# Substitutions in a minibinder against CutA

The target was the divalent-cation tolerance protein CutA from Shewanella.

Target sequence: MQNKLLLVITTLPSKESATELAKELIEKKLAACIQISAPVCSIYLWQDKVCEEQEYQLQIKCTQACYSVLEQTISQRHPYQVPEIIAIAINDGLPEYINWVNEVTST

Starting minibinder: SNHILTPPEQGLRNIRLYFELAFEQMEKGEDAEEVERNNIQALERYLERAEEEGIREILREHIRVLKEYRGSGGFEEVARALYEEVKAQ

The predicted pose of the binder on its target:
């Protein structure tokens, strides 16, 4: 019942910090695989101004069982007080890949 | 280890990691009251999500002890004791 996979998305302002966080999550077995995007343009409102920033998106494959501590880990490492951390349920996938994600995050 | 963690074992690993995160904050010189507050909040959020009843019981007890501790050793002493207790299981 702890086998539901999640795609977790967060963004960081530098490739160096994104890489450091990704390696930590993998090393702690909180995630199985993480892609770091090419630079993206983030557009948002802050203090009534439209802001435009270059950021790096992490695409994190993990399990529901690890999500809560994964979320806390990201929050502690993230330079923002309220970082973007969202999870999307993965409804289906290649069975061998799904099994692998569960295995590496459960050892 | 090649052992695949059961749901209770996974929960215990998660709790250990929550304490390790707090110890890292203290090691970096973060404010003790803030580290304590963050640790308690993190455990409370995990309690809201945890499904394994044994883990939920441990979380309730740890949160209670951390909130009610009045000893001279402070948060770090209590947190390390709870951490060692979880590792022993």
């Amino acid at each position: 019942m702890q086998n539901k996979l999640l795609l977790v998305i967060t963004t960081l302002p530098s490739k160096e910090s994104a890489t450091e966080l990704a390696k930590e999550l993998i090393e702690k077995k909180l995630a199985a695989c993480i892609q770091i995007s090419a630079p993206v343009c983030s557009i948002y409102l802050w203090q009534d101004k439209v802001c435009e920033e270059q950021e790096y998106q992490l695409q994190i494959k993990c399990t529901q069982a690890c999500y809560s501590v994964l979320e806390q880990t990201i929050s502690q490492r993230h330079p923002y007080q309220v970082p973007e951390i969202i999870a999307i349920a993965i409804n289906d996938g290649l069975p061998e890949y799904i099994n692998w994600v569960n295995e590496v995050t459960s050892t | 280890s090649n052992h695949i963690l059961t749901p209770p074992e996974q929960g215990l690993r998660n709790i250990r990691l929550y304490f390790e995160l707090a110890f890292e904050q203290m090691e970096k010189g973060e404010d003790a009251e803030e580290v304590e507050r963050n640790n308690i909040q993190a455990l409370e959020r995990y309690l809201e999500r945890a499904e394994e009843e044994g883990i939920r019981e441990i979380l309730r007890e740890h949160i209670r002890v951390l909130k009610e501790y009045r000893g001279s050793g402070g948060f770090e002493e209590v947190a390390r004791a709870l951490y060692e207790e979880v590792k022993a299981q």

All structures and binding outcomes described here were computed, not measured.

## Design 1: L5F and Q25G

L5F with Q25G underperformed the starting design, the first parent, in silico. Binder L5, in a loop, had rested against target S106 and hydrogen-bonded to it backbone to backbone, while Q25, in helix 1, met target Q76. The variant could not be placed reliably. Added loop bulk or a helix-weakening glycine could have been responsible.

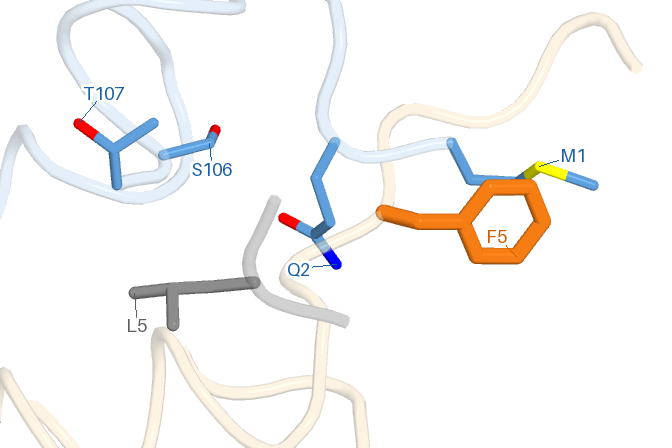
L5F overlaid on the parent's pose, with the old side chain gray, the new one orange and target residues, including S106 and T107, blue. Each close-up shows one of several predicted models, with close polar atoms joined by dashes; the text goes by what most predictions agree on, which may be fewer bonds.

## Design 2: I4Q

I4Q roughly matched the parent in silico and was not kept. Binder I4 had leaned on target E103, whereas glutamine only grazed E103, S106 and T107. This loop position apparently did not need a hydrophobic side chain.

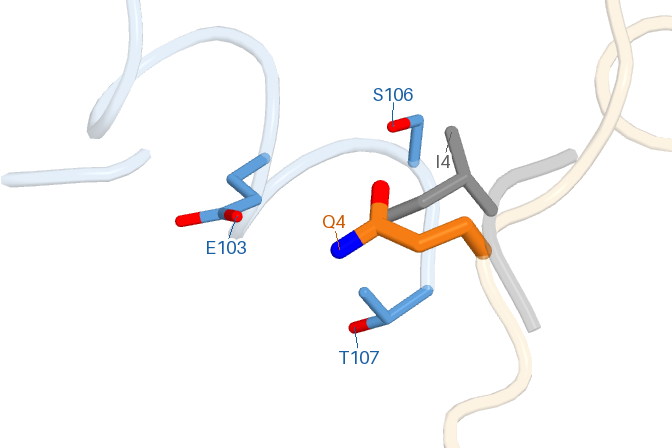
I4Q near target E103, S106 and T107.

## Design 3: R13L and L17H

Together, R13L and L17H underperformed badly in silico. In binder helix 1, R13 had hydrogen-bonded to the backbone of target K29, T105 and T107, and L17 had lain against target V69. No dependable pose emerged. Leucine cannot replace arginine's hydrogen bonds, and histidine may have been too polar beside valine.

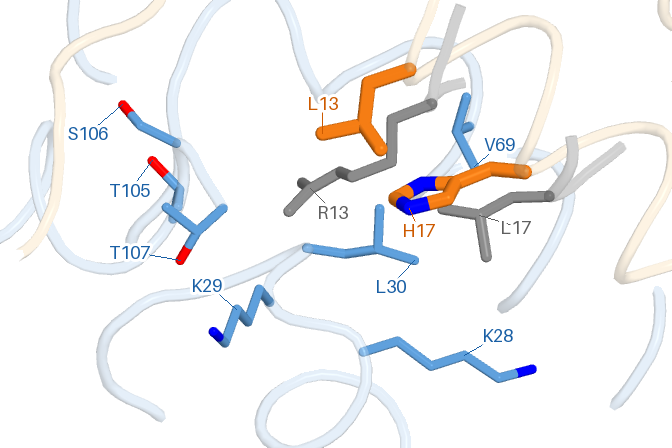
R13L and L17H with target K29, V69, T105 and T107.

## Design 4: R13Y

R13Y alone underperformed the parent by a wide margin in silico, leaving the binding mode uncertain. Tyrosine's hydroxyl probably could not stand in for a guanidinium group that reached several target backbone carbonyls.

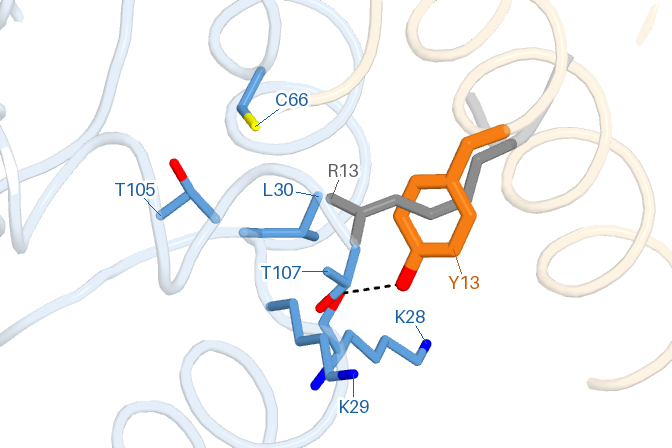
R13Y beside target K29, T105 and T107.

## Design 5: L5I and L21F

The L5I and L21F pair heavily underperformed in silico. Binder L5 had adjoined target S106, and L21, in helix 1, had nestled against target Q72, T73 and Q76. The complex was poorly defined. Phenylalanine may have been too large, though the loop substitution could also have contributed.

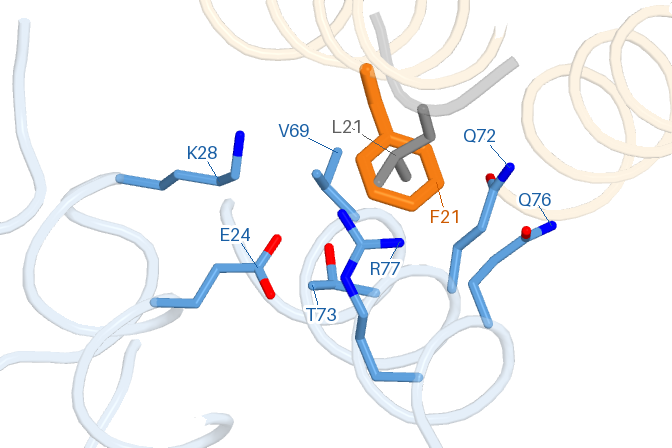
L21F facing target Q72, T73 and Q76.

## Design 6: I4L and R45N

With I4L and R45N, the design underperformed in silico. Binder I4 had contacted target E103, while R45, in helix 2, only skimmed target S68 and Q72. These modest contacts did not explain why the pose became unreliable.

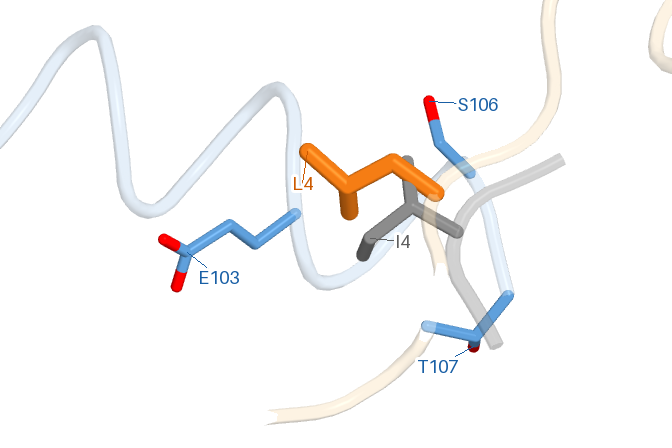
I4L near target E103, S106 and T107.

## Design 7: L21V

In silico, L21V underperformed severely, with no trustworthy placement. Valine is shorter than leucine, branches closer to the backbone and favors helices less, so it may have failed to fill the space against target Q72, T73 and Q76.

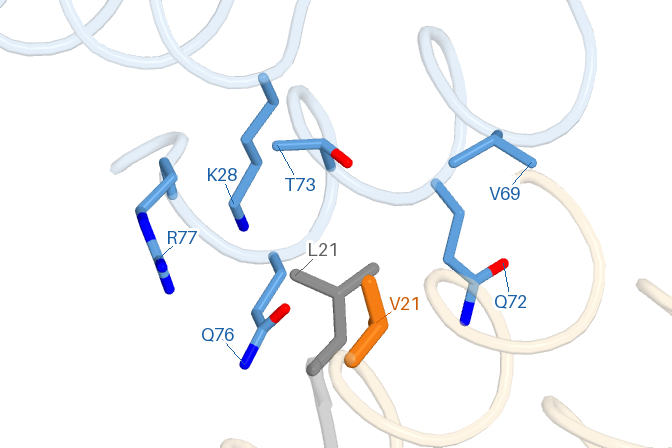
L21V opposite target Q72, T73 and Q76.

## Design 8: Y18L and Y46E

Y18L plus Y46E came out about level with the parent in silico and was set aside. In binder helix 1, L18 kept tyrosine's contact with target V69 and Q72 but gave up its hydrogen bonds to S68 and V69. In helix 2, E46 hydrogen-bonded to target S68, which Y46 had rested against. Binder R45 took over R49's salt bridge to target E71, so gains and losses may have balanced.

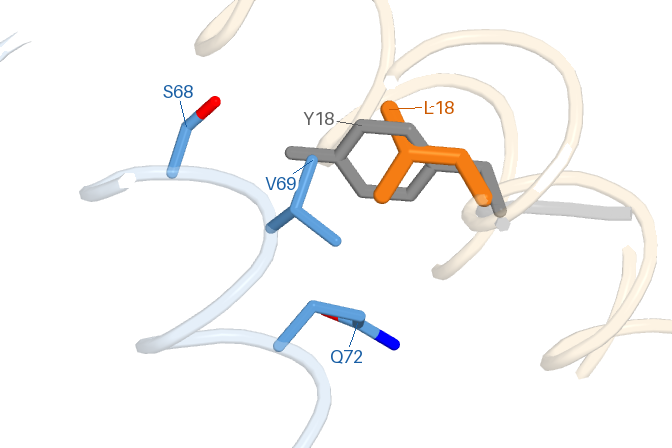
Y18L with target S68, V69 and Q72.

## Design 9: R13I

R13I greatly underperformed in silico and gave no settled pose. Isoleucine has no side-chain donor for the backbone of target K29, T105 and T107, again suggesting that arginine anchored the binder there.

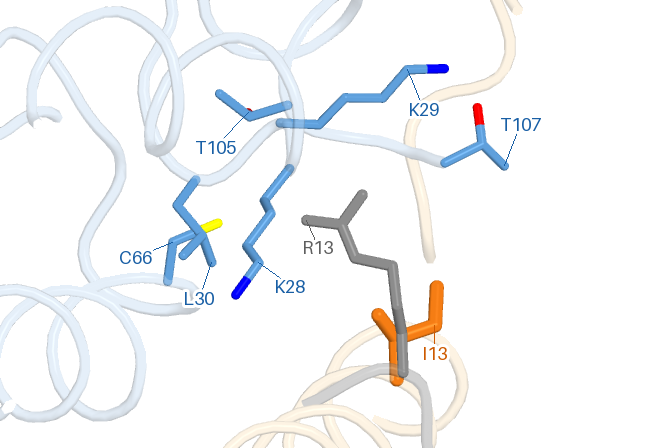
R13I near target K29, T105 and T107.

## Design 10: Q25E and N38T

Q25E with N38T outperformed the parent in silico and replaced it. Binder position 25 exchanged its contact with target Q76 for a salt bridge to R77, while position 38, in helix 2, stayed peripheral near target Q72. Binder R13 lost its bond to target T107, and L21 loosened from target Q76. Charge pairing was a plausible source of the gain, but neither substitution was tested alone.

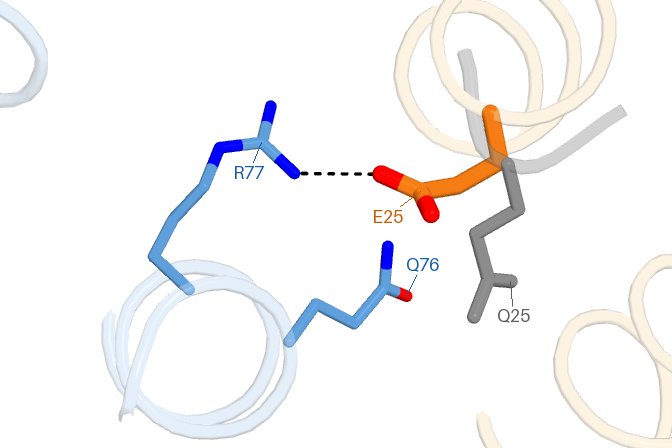
Q25E beside target Q76 and R77.

## Design 11: L21N and E25R

L21N and E25R underperformed the new parent in silico. Binder L21 had sat against target T73; asparagine, similarly branched but polar, hydrogen-bonded to target K28, Q72 and T73. Binder R25 lay against target Q76 and lost the salt bridge to R77. The new hydrogen bonds apparently did not compensate for reduced hydrophobic contact, the charge reversal or both.

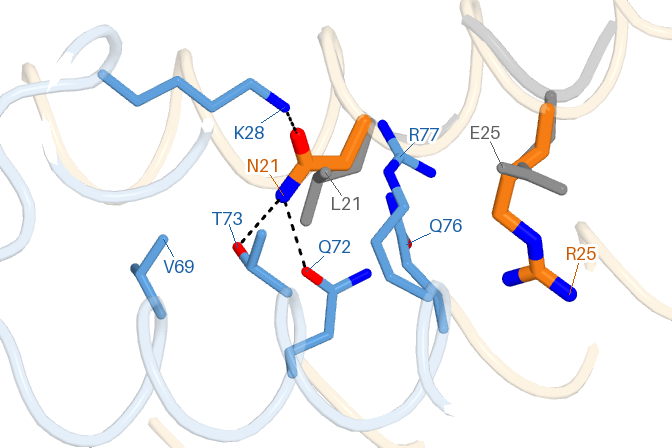
L21N and E25R with target K28, Q72, T73, Q76 and R77.

## Design 12: Y18N and R49L

Combining Y18N and R49L gave a design that markedly underperformed in silico. Binder Y18 had covered target V69 and Q72. R49, in helix 2, had contacted target Y67, hydrogen-bonded to S68 and paired with E71. The pose became doubtful, perhaps because asparagine covered less surface, or because leucine offered no polar interactions.

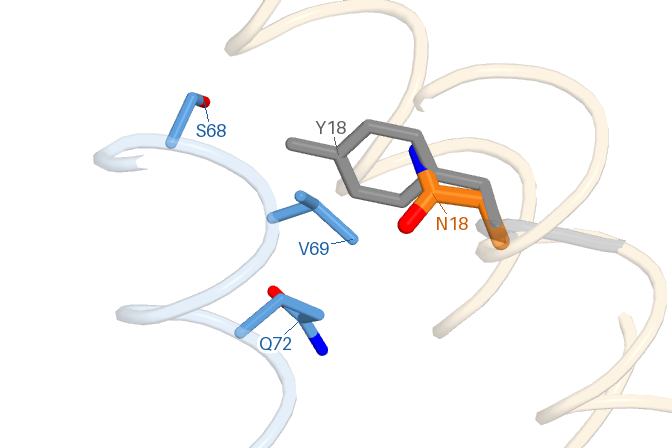
Y18N overlaid on the parent's pose near target S68, V69 and Q72.

## Design 13: L21V and R49T

L21V with R49T also underperformed steeply in silico, without a credible pose. Binder L21 had met target T73, and valine there had already been damaging alone. Threonine at 49 was unlikely to reach target E71, but its share of the loss was unknown.

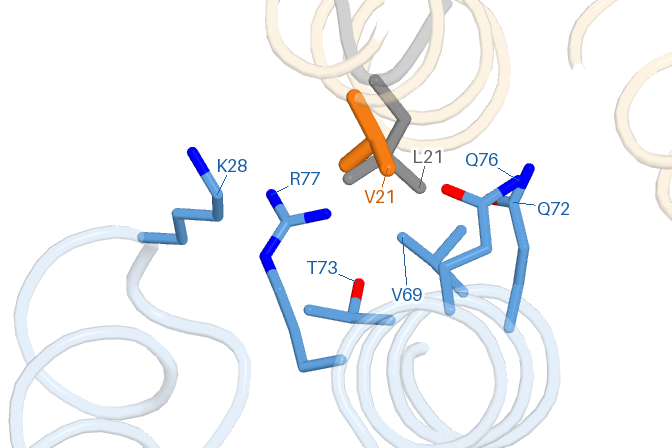
L21V near target Q72, T73 and Q76.

## Design 14: E24M and T38I

E24M and T38I underperformed in silico. Binder E24, in helix 1, had formed salt bridges with target K28 and R77, despite lying near the target's own E24. Methionine merely brushed these residues, and binder position 38 stayed marginal. The lost charge pairs seemed the likelier cause.

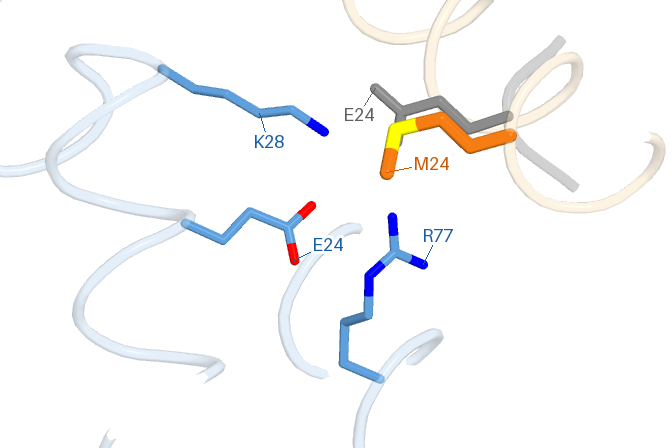
E24M facing target E24, K28 and R77.

## Design 15: K28R and R49G

The parent far outperformed the K28R and R49G variant in silico. Binder K28, in helix 1, had sat near the like-charged target R77, and arginine kept that charge. Glycine removed the side chain that engaged target Y67, S68 and E71 and may have weakened helix 2, which could explain the uncertain pose.

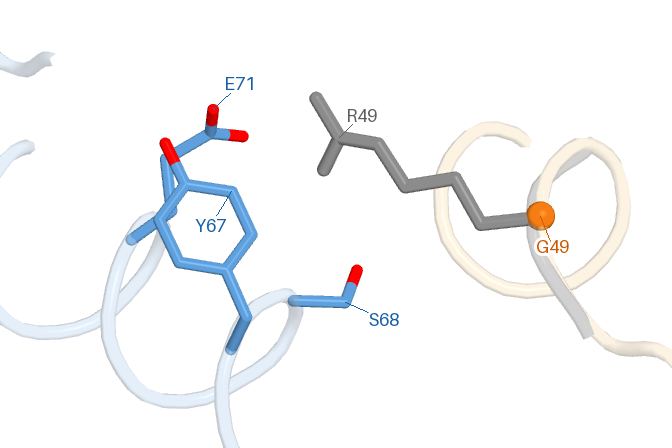
R49G overlaid on the parent's pose beside target Y67, S68 and E71.

## Design 16: H3T and K28N

H3T with K28N underperformed in silico. Binder loop position 3 only grazed target S106 and T107, before and after. Binder N28 shed the like-charge approach to target R77 and made no lasting contact. These changes did not account for the decline.

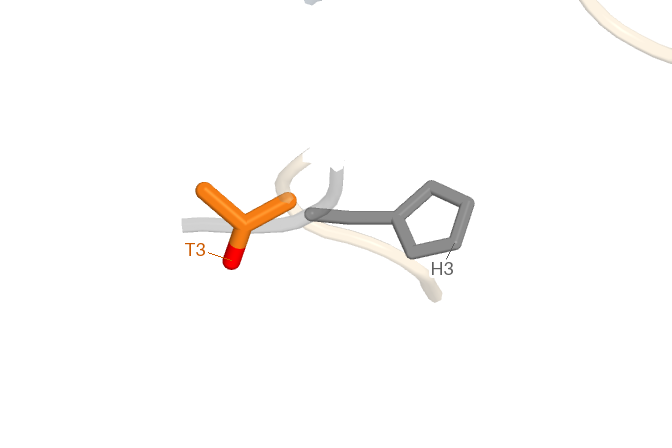
H3T, with no target residue close enough to be drawn.

## Design 17: I4Q and Q10I

I4Q and Q10I outperformed the parent in silico and were carried forward. Binder Q4 maintained contact with target E103, while position 10, in helix 1, moved from target A65 to S106. Binder L5 gained contact with target T107, and R13 recovered its bond to that residue's backbone. Since I4Q had been neutral on an earlier parent, isoleucine may have helped seat the target's tail, although it was never tested alone.

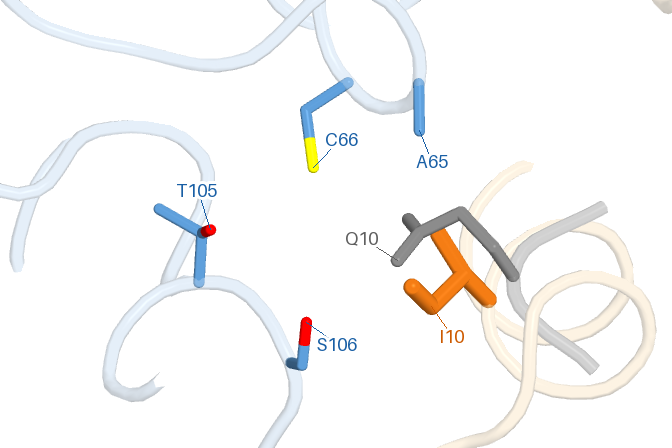
Q10I with target A65, T105 and S106.

## Design 18: Y18L

On its own, Y18L outperformed the parent in silico and was kept. Leucine retained contact with target V69 and Q72 without tyrosine's hydrogen bonds to S68 and V69, suggesting that nonpolar fit mattered more. Design 8's level result with this substitution may have reflected Y46E or its different parent.

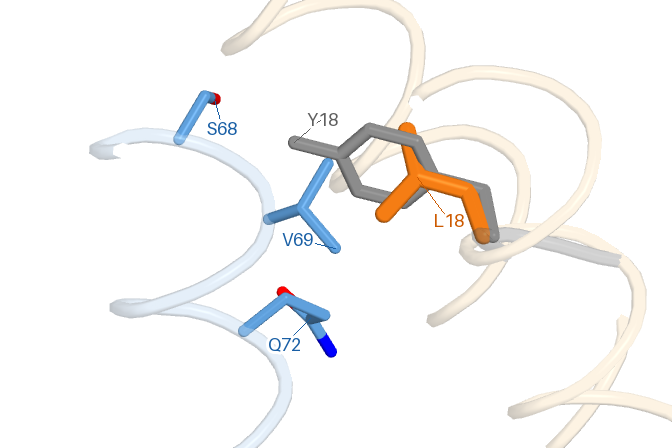
Y18L against target S68, V69 and Q72.

## The final design

Design 18 was the best overall, carrying I4Q, Q10I, Y18L, Q25E and N38T. It far outperformed the starting design in silico, with a confidently predicted interface.

Final sequence: SNHQLTPPEIGLRNIRLLFELAFEEMEKGEDAEEVERTNIQALERYLERAEEEGIREILREHIRVLKEYRGSGGFEEVARALYEEVKAQ

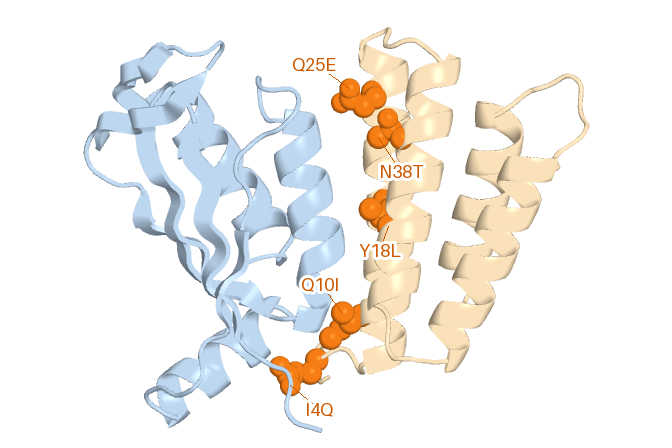
The final complex, with the target pale blue, the binder pale orange and side chains that differ from the start as orange spheres.

## What CutA wants from a binder

The predictions favored arginine at binder position 13, hydrogen-bonding to the backbone of target K29, T105 and T107, and leucines at 17, 18 and 21 along target V69, Q72, T73 and Q76. Single substitutions supported R13, L18 and L21 most directly. Binder L5 and I10 lay against the target's tail around S106, and N14 bonded to the backbone of target A65.

On paired substitutions alone, the predictions also favored binder E24 opposite target K28 and R77, and binder R49 by target S68 and E71. Binder E25 arrived with a gain, although its salt bridge was not evident in the final model. They argued against aromatic or aliphatic replacements for R13 and against valine at 21, and more tentatively against removing the charges at 24 and 49 or placing a positive charge at 25.